Nanobody mutations at the surface of TssD

The target is the type VI secretion system tube protein TssD from Rapidithrix thailandica.

Target sequence: MSFLAQLSLEEEVYNVIHCTYHFEQDVDRNHKPSGIPRGGRITLLIEARGNSELLRWMVDPAHTKDGKITFFRRDEHARLFHLRFQKAYCIEYHEHFNHDSNVPMQIQLCISVQKMHAEKAAFENKWPVTL

Starting nanobody, numbered sequentially along the chain: EVQLVESGGGLVQPGGSLRLSCVGSGRYFGNSIMGWYRQAPGQEPEFLARIILSGDTFYADSVKGRFTISRDLAKSTVYLQMDYLKPEDTAVYYCNAYILVRDREAWGQGTQVTVSS

Modelled complex:
């Protein structure tokens, strides 16, 4: 199965090479849910676009972005699958320079989102207000 | 705003070929996923092909190996090359643009393709 994705952040679109996200929940001694689900971290490897917008996002701890990741499946291509998110902070940024000019530069991001939803499923982090 | 104009449809004999063109315009055309769909009378619309911003292409199994989507960015045009046409390919063919940053679609008006002896 082949799997490709594109990241939309406000007015910009980036090609996604790799994407992972997960959710987890604490359980009690009977293996039943015992708390609120945790999640909202998305790790992305994207192609650089030759601008500084993502770096400016990373270095400004108050700056959030809304966006989505659109997934394309070669075997199930008739439908687009969107993972949408709101109020995302960029919490990790790695940019790799490649002196081989034939290879596009790549950026590894980790983002932390307040809300995330895929089709009918939703997740929200209840972050405290900071004064 | 994205606007799309299709051309290249017509009547062709089985085994023949046609090339459809879709000329796009508008601010977000360059950030759109482009695709082709078709609809025969009394049928649900059918996805055929998609080209995404990376240039990667996706095809429905029904047309894989016979149809080819491509684009010319300088001319703001997306093409569908259709080879080895069969009577069951008879339909109205539509160009589609999905505007990723706006979650909106634009559709062309459609062009008729008829495959018969």
């Amino acid at each position: 199965m082949s799997f490709l994705a594109q990241l939309s952040l406000e007015e910009e679109v980036y090609n996604v090479i790799h994407c992972t996200y997960h959710f987890e929940q604490d359980v009690d001694r009977n293996h039943k849910p015992s708390g609120i689900p945790r999640g909202g971290r998305i790790t992305l490897l994207i192609e650089a676009r030759g601008n500084s917008e993502l770096l400016r996002w990373m270095v400004d701890p108050a700056h959030t972005k809304d966006g989505k990741i659109t997934f394309f499946r070669r075997d199930e291509h008739a439908r687009l699958f969107h993972l949408r998110f709101q109020k995302a902070y960029c919490i990790e940024y790695h940019e790799h320079f490649n002196h081989d000019s034939n290879v596009p530069m790549q950026i590894q991001l980790c983002i932390s989102v307040q809300k995330m939803h895929a089709e009918k499923a939703a997740f929200e982090n209840k972050w405290p207000v900071t004064l | 705003e994205v606007q799309l104009v299709e051309s290249g449809g017509g009547l062709v004999q089985p085994g023949g070929s046609l090339r459809l063109s879709c000329v796009g315009s508008g601010r977000y055309f360059g950030n759109s996923i482009m695709g082709w769909y078709r609809q025969a009378p009394g049928q649900e619309p059918e996805f055929l092909a998609r080209i995404i911003l990376s240039g990667d292409t996706f095809y429905a199994d029904s047309v894989k190996g016979r149809f080819t989507i491509s684009r010319d960015l300088a001319k703001s045009t997306v093409y569908l090359q259709m080879d080895y046409l069969k009577p069951e390919d008879t339909a109205v063919y539509y160009c589609n643009a999905y505007i990723l940053v706006r979650d909106r679609e634009a559709w062309g008006q459609g062009t008729q393709v008829t495959v018969s002896s």

Every structure and every shift in binding described here comes from computation, not experiment.

Q: What do the binder mutations Y59V and R102K do? Y59 in CDR2 grazes the target's H77, and R102 in CDR3 forms a salt bridge with its E11.

A: The modelled interaction is essentially unchanged, so the starting design remains the running best. V59 hydrogen-bonds to H77 through its backbone, and K102 keeps the salt bridge, suggesting that either positive side chain serves.

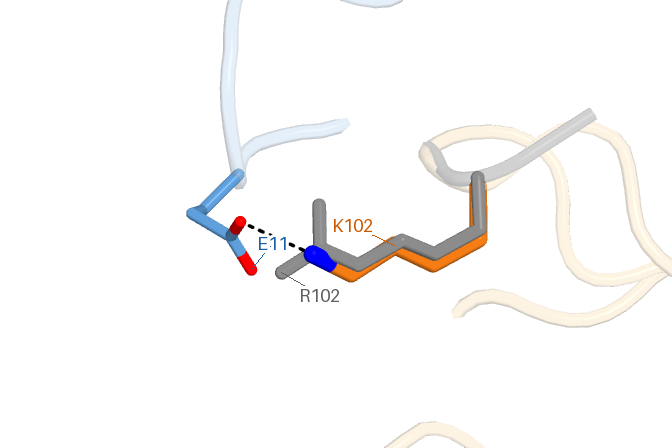
R102K beside the target's E11, with the old side chain gray, the new one orange and target residues blue. These views use one predicted model apiece and draw its polar contacts as dashes; a bond that most other predictions lack is treated as absent in the text.

Q: How does N31K fare with L53G? N31 in CDR1 hardly reaches the target's E11, while L53 in CDR2 rests on its Q6 and V13.

A: The modelled interaction gets stronger, and both mutations are carried forward. K31 hydrogen-bonds to the E11 backbone and packs against V13. G53 makes a backbone hydrogen bond to Q6, though the binder's I52 loses touch with that residue. Lysine's reach and glycine's close approach may both help.

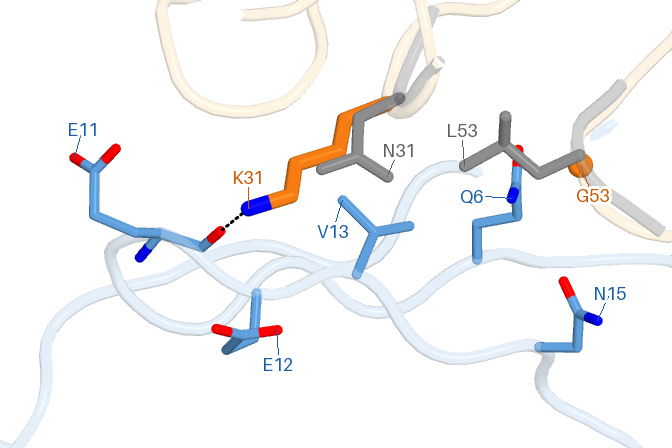
N31K and L53G with the target's Q6, E11, E12, V13 and N15.

Q: What about Y98I and D103Y in CDR3? Y98 touches the target's L80 and hydrogen-bonds to its K68 and H82, while D103 forms salt bridges with K68 and R84.

A: This variant is far inferior by the score and yields no reliable pose. Removing a negative charge beside two positive residues is a plausible cost, as is losing the ring at 98.

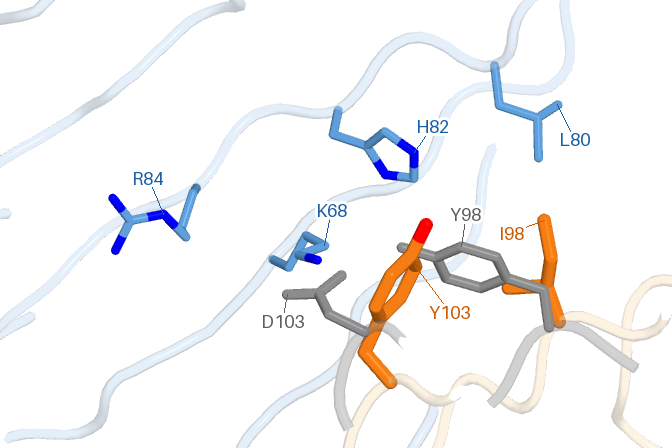
Y98I and D103Y with the target's K68, L80, H82 and R84.

Q: What follows from I33L and S54T? I33 in CDR1 lies against the target's F72, and S54 in CDR2 against its F3.

A: The pair is superior by the score and joins the running best. L33 reaches L80 as well as F72, T54 settles against N15, and the binder's G53 gains a backbone hydrogen bond to N15. Leucine's different branching may suit this hydrophobic patch, though its share cannot be separated from threonine's.

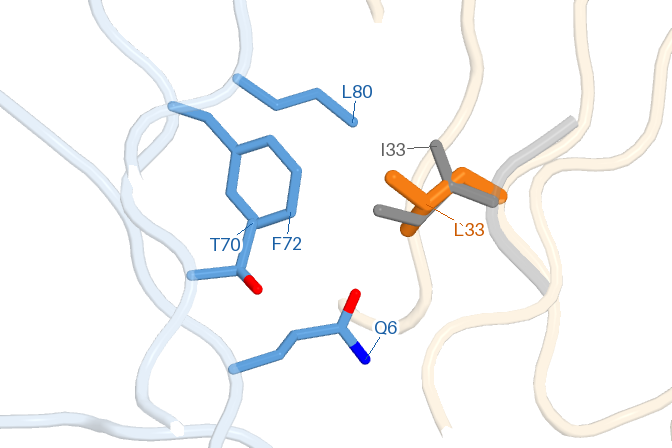
I33L with the target's Q6, T70, F72 and L80.

Q: What if F58Y adds a hydroxyl and Y98F removes one? F58 in CDR2 contacts the target's L4, F72, R73 and R74, while Y98 sits on L80 and H82, hydrogen-bonding to the latter.

A: The modelled interaction gets much weaker. Y58 retains only L4, and F98 keeps its packing without the hydrogen bond. The binder's K31 also loses a salt bridge to E12, and G53 its bonds to Q6 and N15. The added hydroxyl may fit poorly and shift the binder.

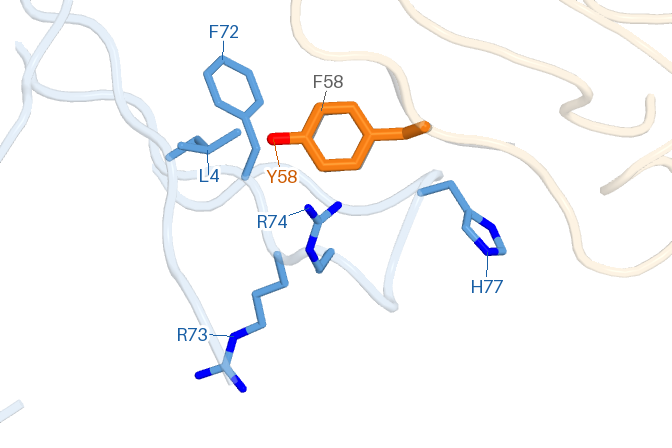
F58Y with the target's L4, F72, R73, R74 and H77.

Q: How do D103E and E105N in CDR3 compare? D103 pairs with the target's K68 and R84, while E105 has no lasting contact.

A: Together they strengthen the modelled interaction and enter the running best. E103 keeps both salt bridges and packs along K68, while N105 hydrogen-bonds to the E124 backbone. The binder's L33 gains F123, and framework residues Y37 and P45 gain W127. Engaging this target loop apparently outweighs losing the binder's F47 contact with A78 and its hydrogen bonds from Y59 to H77 and Y98 to H82.

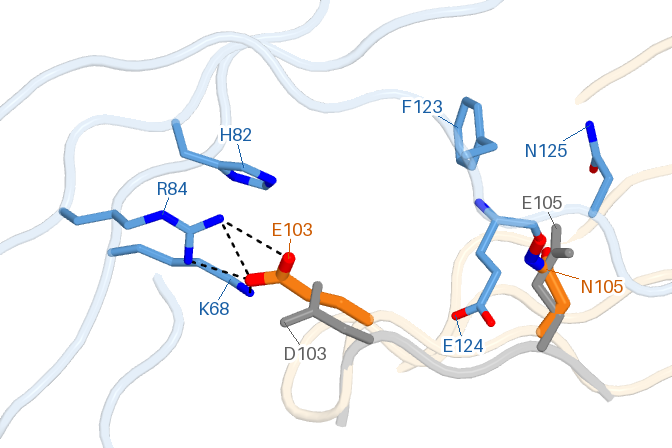
D103E and E105N, with the old binder laid onto the new pose, near the target's K68, R84, F123 and E124.

Q: What happens with E103W and N105V? E103 bridges to the target's K68 and R84, and N105 bonds to its E124 backbone.

A: By the score, the variant is greatly inferior. No dependable pose emerges, perhaps because these hydrophobic side chains cannot reproduce the salt bridges or the hydrogen bond.

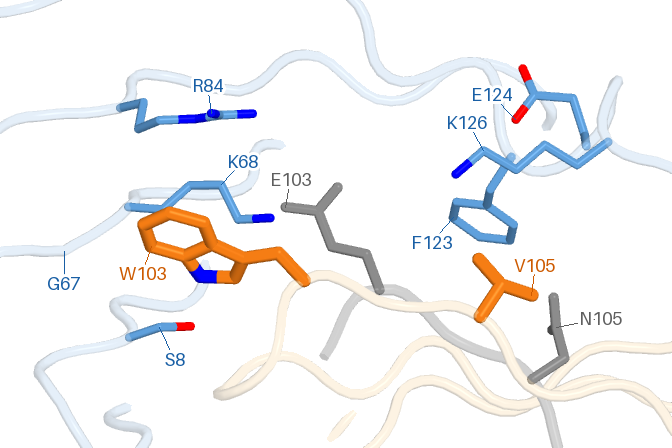
E103W and N105V near the target's K68, R84, F123 and E124.

Q: And G53P with E103V? The G53 backbone bonds to the target's Q6 and N15, while E103 pairs with K68 and R84.

A: A much weaker modelled interaction results, with no trustworthy pose. Proline restricts the backbone and lacks an amide hydrogen, and valine has no charge; either could be responsible.

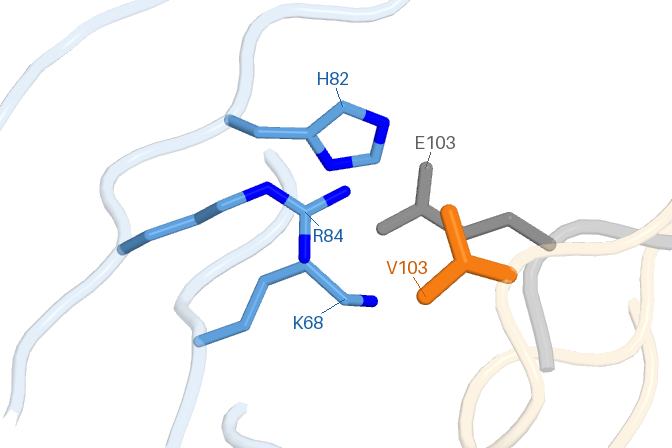
E103V with the target's K68, H82 and R84.

Q: Where do G53D and T54G lead? Both old residues bond to the target's N15 through their backbones; G53 also bonds to Q6, and T54 packs against N15.

A: They are far inferior by the score, and the binder's placement is uncertain. Aspartate may crowd the close approach at 53, while glycine gives up threonine's packing.

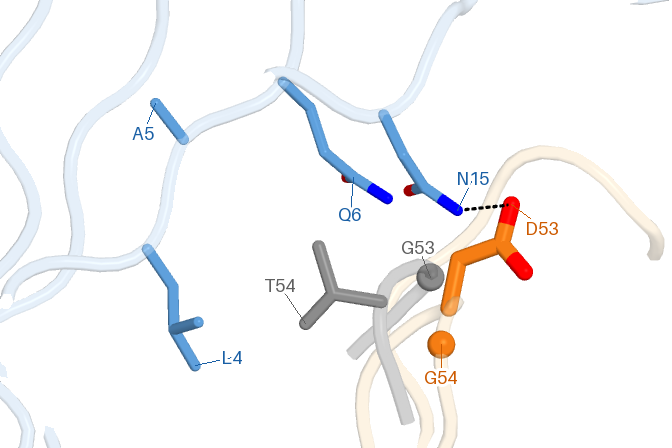
G53D and T54G with the target's L4, A5, Q6 and N15.

Q: What is the effect of L100E and N105Y? L100 in CDR3 lies against the target's Q6, V13 and T70, with a backbone bond to K68, and N105 bonds to the E124 backbone.

A: The modelled interaction weakens sharply, leaving no credible pose. Glutamate probably dislikes the sheltered site that leucine fills, and tyrosine may be too large to bond as asparagine does.

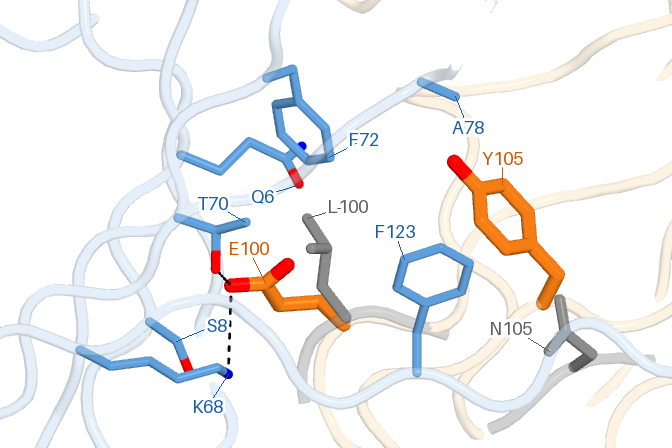
L100E and N105Y near the target's Q6, K68, T70 and F123.

Q: How does the binder respond to L100Y and V101L? L100 contacts the target's Q6, V13, T70 and K68, and V101 touches its E11.

A: This variant proves far inferior by the score. With no reliable pose to inspect, crowding of CDR3 by two larger side chains is only a guess.

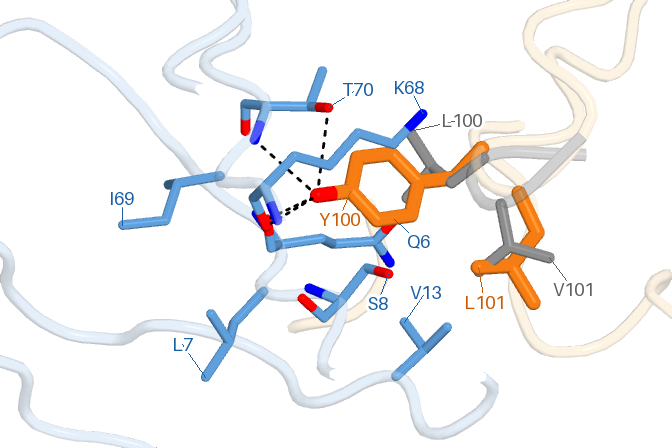
L100Y and V101L near the target's Q6, S8, V13, K68 and T70.

Q: What comes of I52R with E103R? I52 in CDR2 rests on the target's L4 and F72, and E103 pairs with K68 and R84.

A: The modelled interaction becomes much weaker, and the pose is unresolved. One arginine would bring charge to a hydrophobic patch and the other would face like charges, so both are suspect.

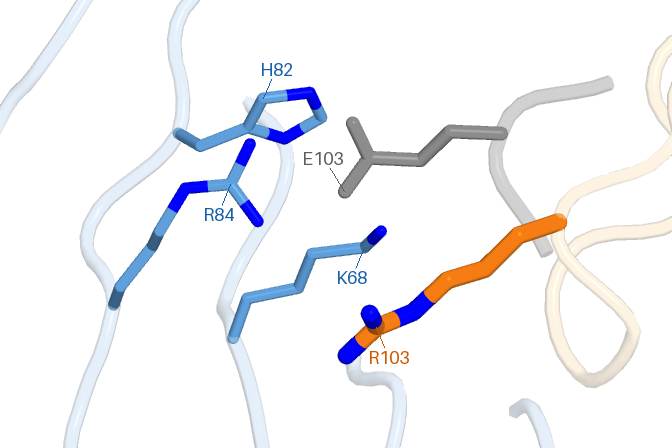
E103R, laid onto the earlier design's pose, with the target's K68, H82 and R84.

Q: What if L33I and G53L restore two starting residues? L33 touches the target's F72 and F123, and the G53 backbone bonds to Q6 and N15.

A: The result is inferior by the score, by a wide margin. I33 keeps both contacts, while L53 trades the hydrogen bonds for packing on Q6 and V13. The binder's T54 loses its bond to N15, and W107 its bond to the K126 backbone. Leucine at 53 probably holds CDR2 away from the target.

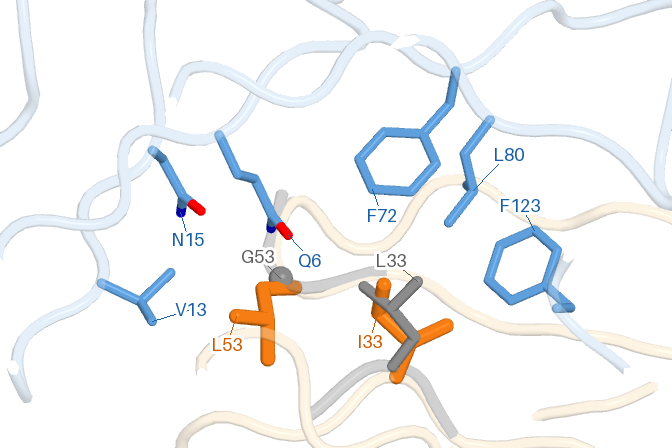
L33I and G53L with the target's Q6, V13, N15, F72 and F123.

Q: How do F58L and N105F perform? F58 lies against the target's L4, F72 and R74, and N105 bonds to the E124 backbone.

A: They greatly weaken the modelled interaction, and no convincing pose appears. Leucine may cover less of the patch than a ring does, and phenylalanine's side chain cannot hydrogen-bond.

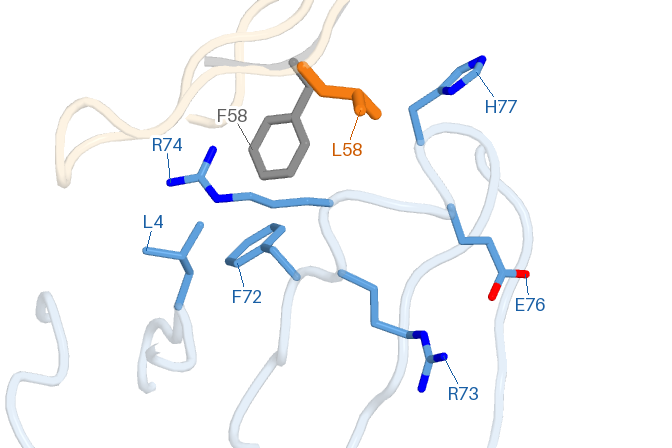
F58L, laid onto the earlier design's pose, near the target's L4, F72 and R74.

Q: What about I52P with G53D? I52 contacts the target's L4 and F72, and G53 bonds to Q6 and N15.

A: By the score, this pair is far inferior. P52 keeps only L4, D53 just brushes L4 and N15, and the binder's T54 loses its N15 bond. In CDR1, R27 and Y28 take over from K31 in bonding to the target's E11 and E12. A distorted CDR2 may be shifting the whole binder.

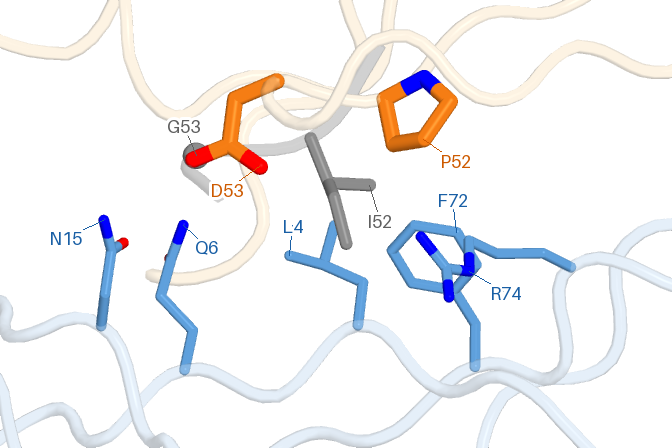
I52P and G53D with the target's L4, Q6, N15, F72 and R74.

Q: What do K31Y and G53L change? K31 bonds to the target's E11 backbone, forms a salt bridge with E12 and touches V13, while G53 bonds to Q6 and N15.

A: The modelled interaction is much weaker. Y31 retains only V13, and L53 scarcely meets Q6 and N15. The binder's T54 loses N15, and R50 its bond to the H77 backbone. Lost charge and added bulk probably both contribute.

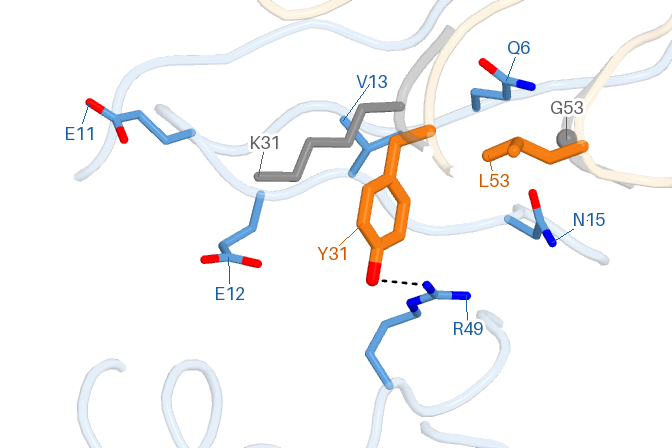
K31Y and G53L near the target's Q6, E11, E12, V13 and N15.

The best design overall carries N31K, I33L, L53G, S54T, D103E and E105N. It is far superior to the start by the score, and its predicted interface is moderately confident.

Final sequence: EVQLVESGGGLVQPGGSLRLSCVGSGRYFGKSLMGWYRQAPGQEPEFLARIIGTGDTFYADSVKGRFTISRDLAKSTVYLQMDYLKPEDTAVYYCNAYILVRERNAWGQGTQVTVSS

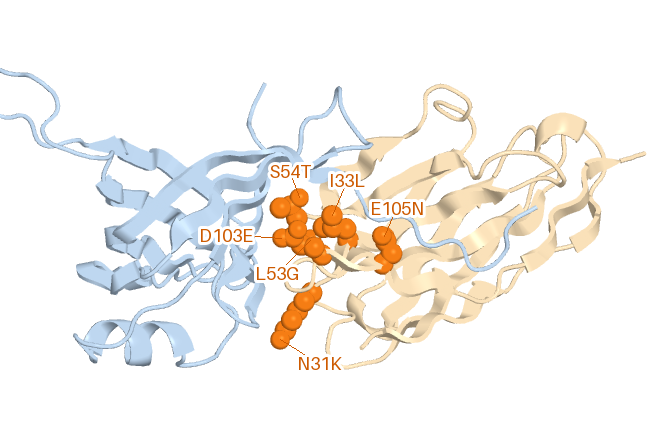
The whole final complex, with the target pale blue, the binder pale orange and side chains that differ from the start as orange spheres.

Since mutations came in pairs, individual preferences remain inferences. The predictions favor hydrophobic binder residues on the target's strands: L33, I52 and F58 around F72, Y98 on L80, and L100 against V13 and T70. They favor glycine at 53 and threonine at 54, bringing the binder's backbone to the target's Q6 and N15. Charges are best matched, with the binder's K31 near E11 and E12, D56 at R74, and E103 between K68 and R84. A small polar N105 and the framework's Y37, P45 and W107 engage the target loop from F123 to P128.

The predictions argue against any tested side chain at binder position 53, loss of the acid at 103, hydrophobic or aromatic residues at 105, charge or added bulk at 52 and 100, and replacing F58 or Y98.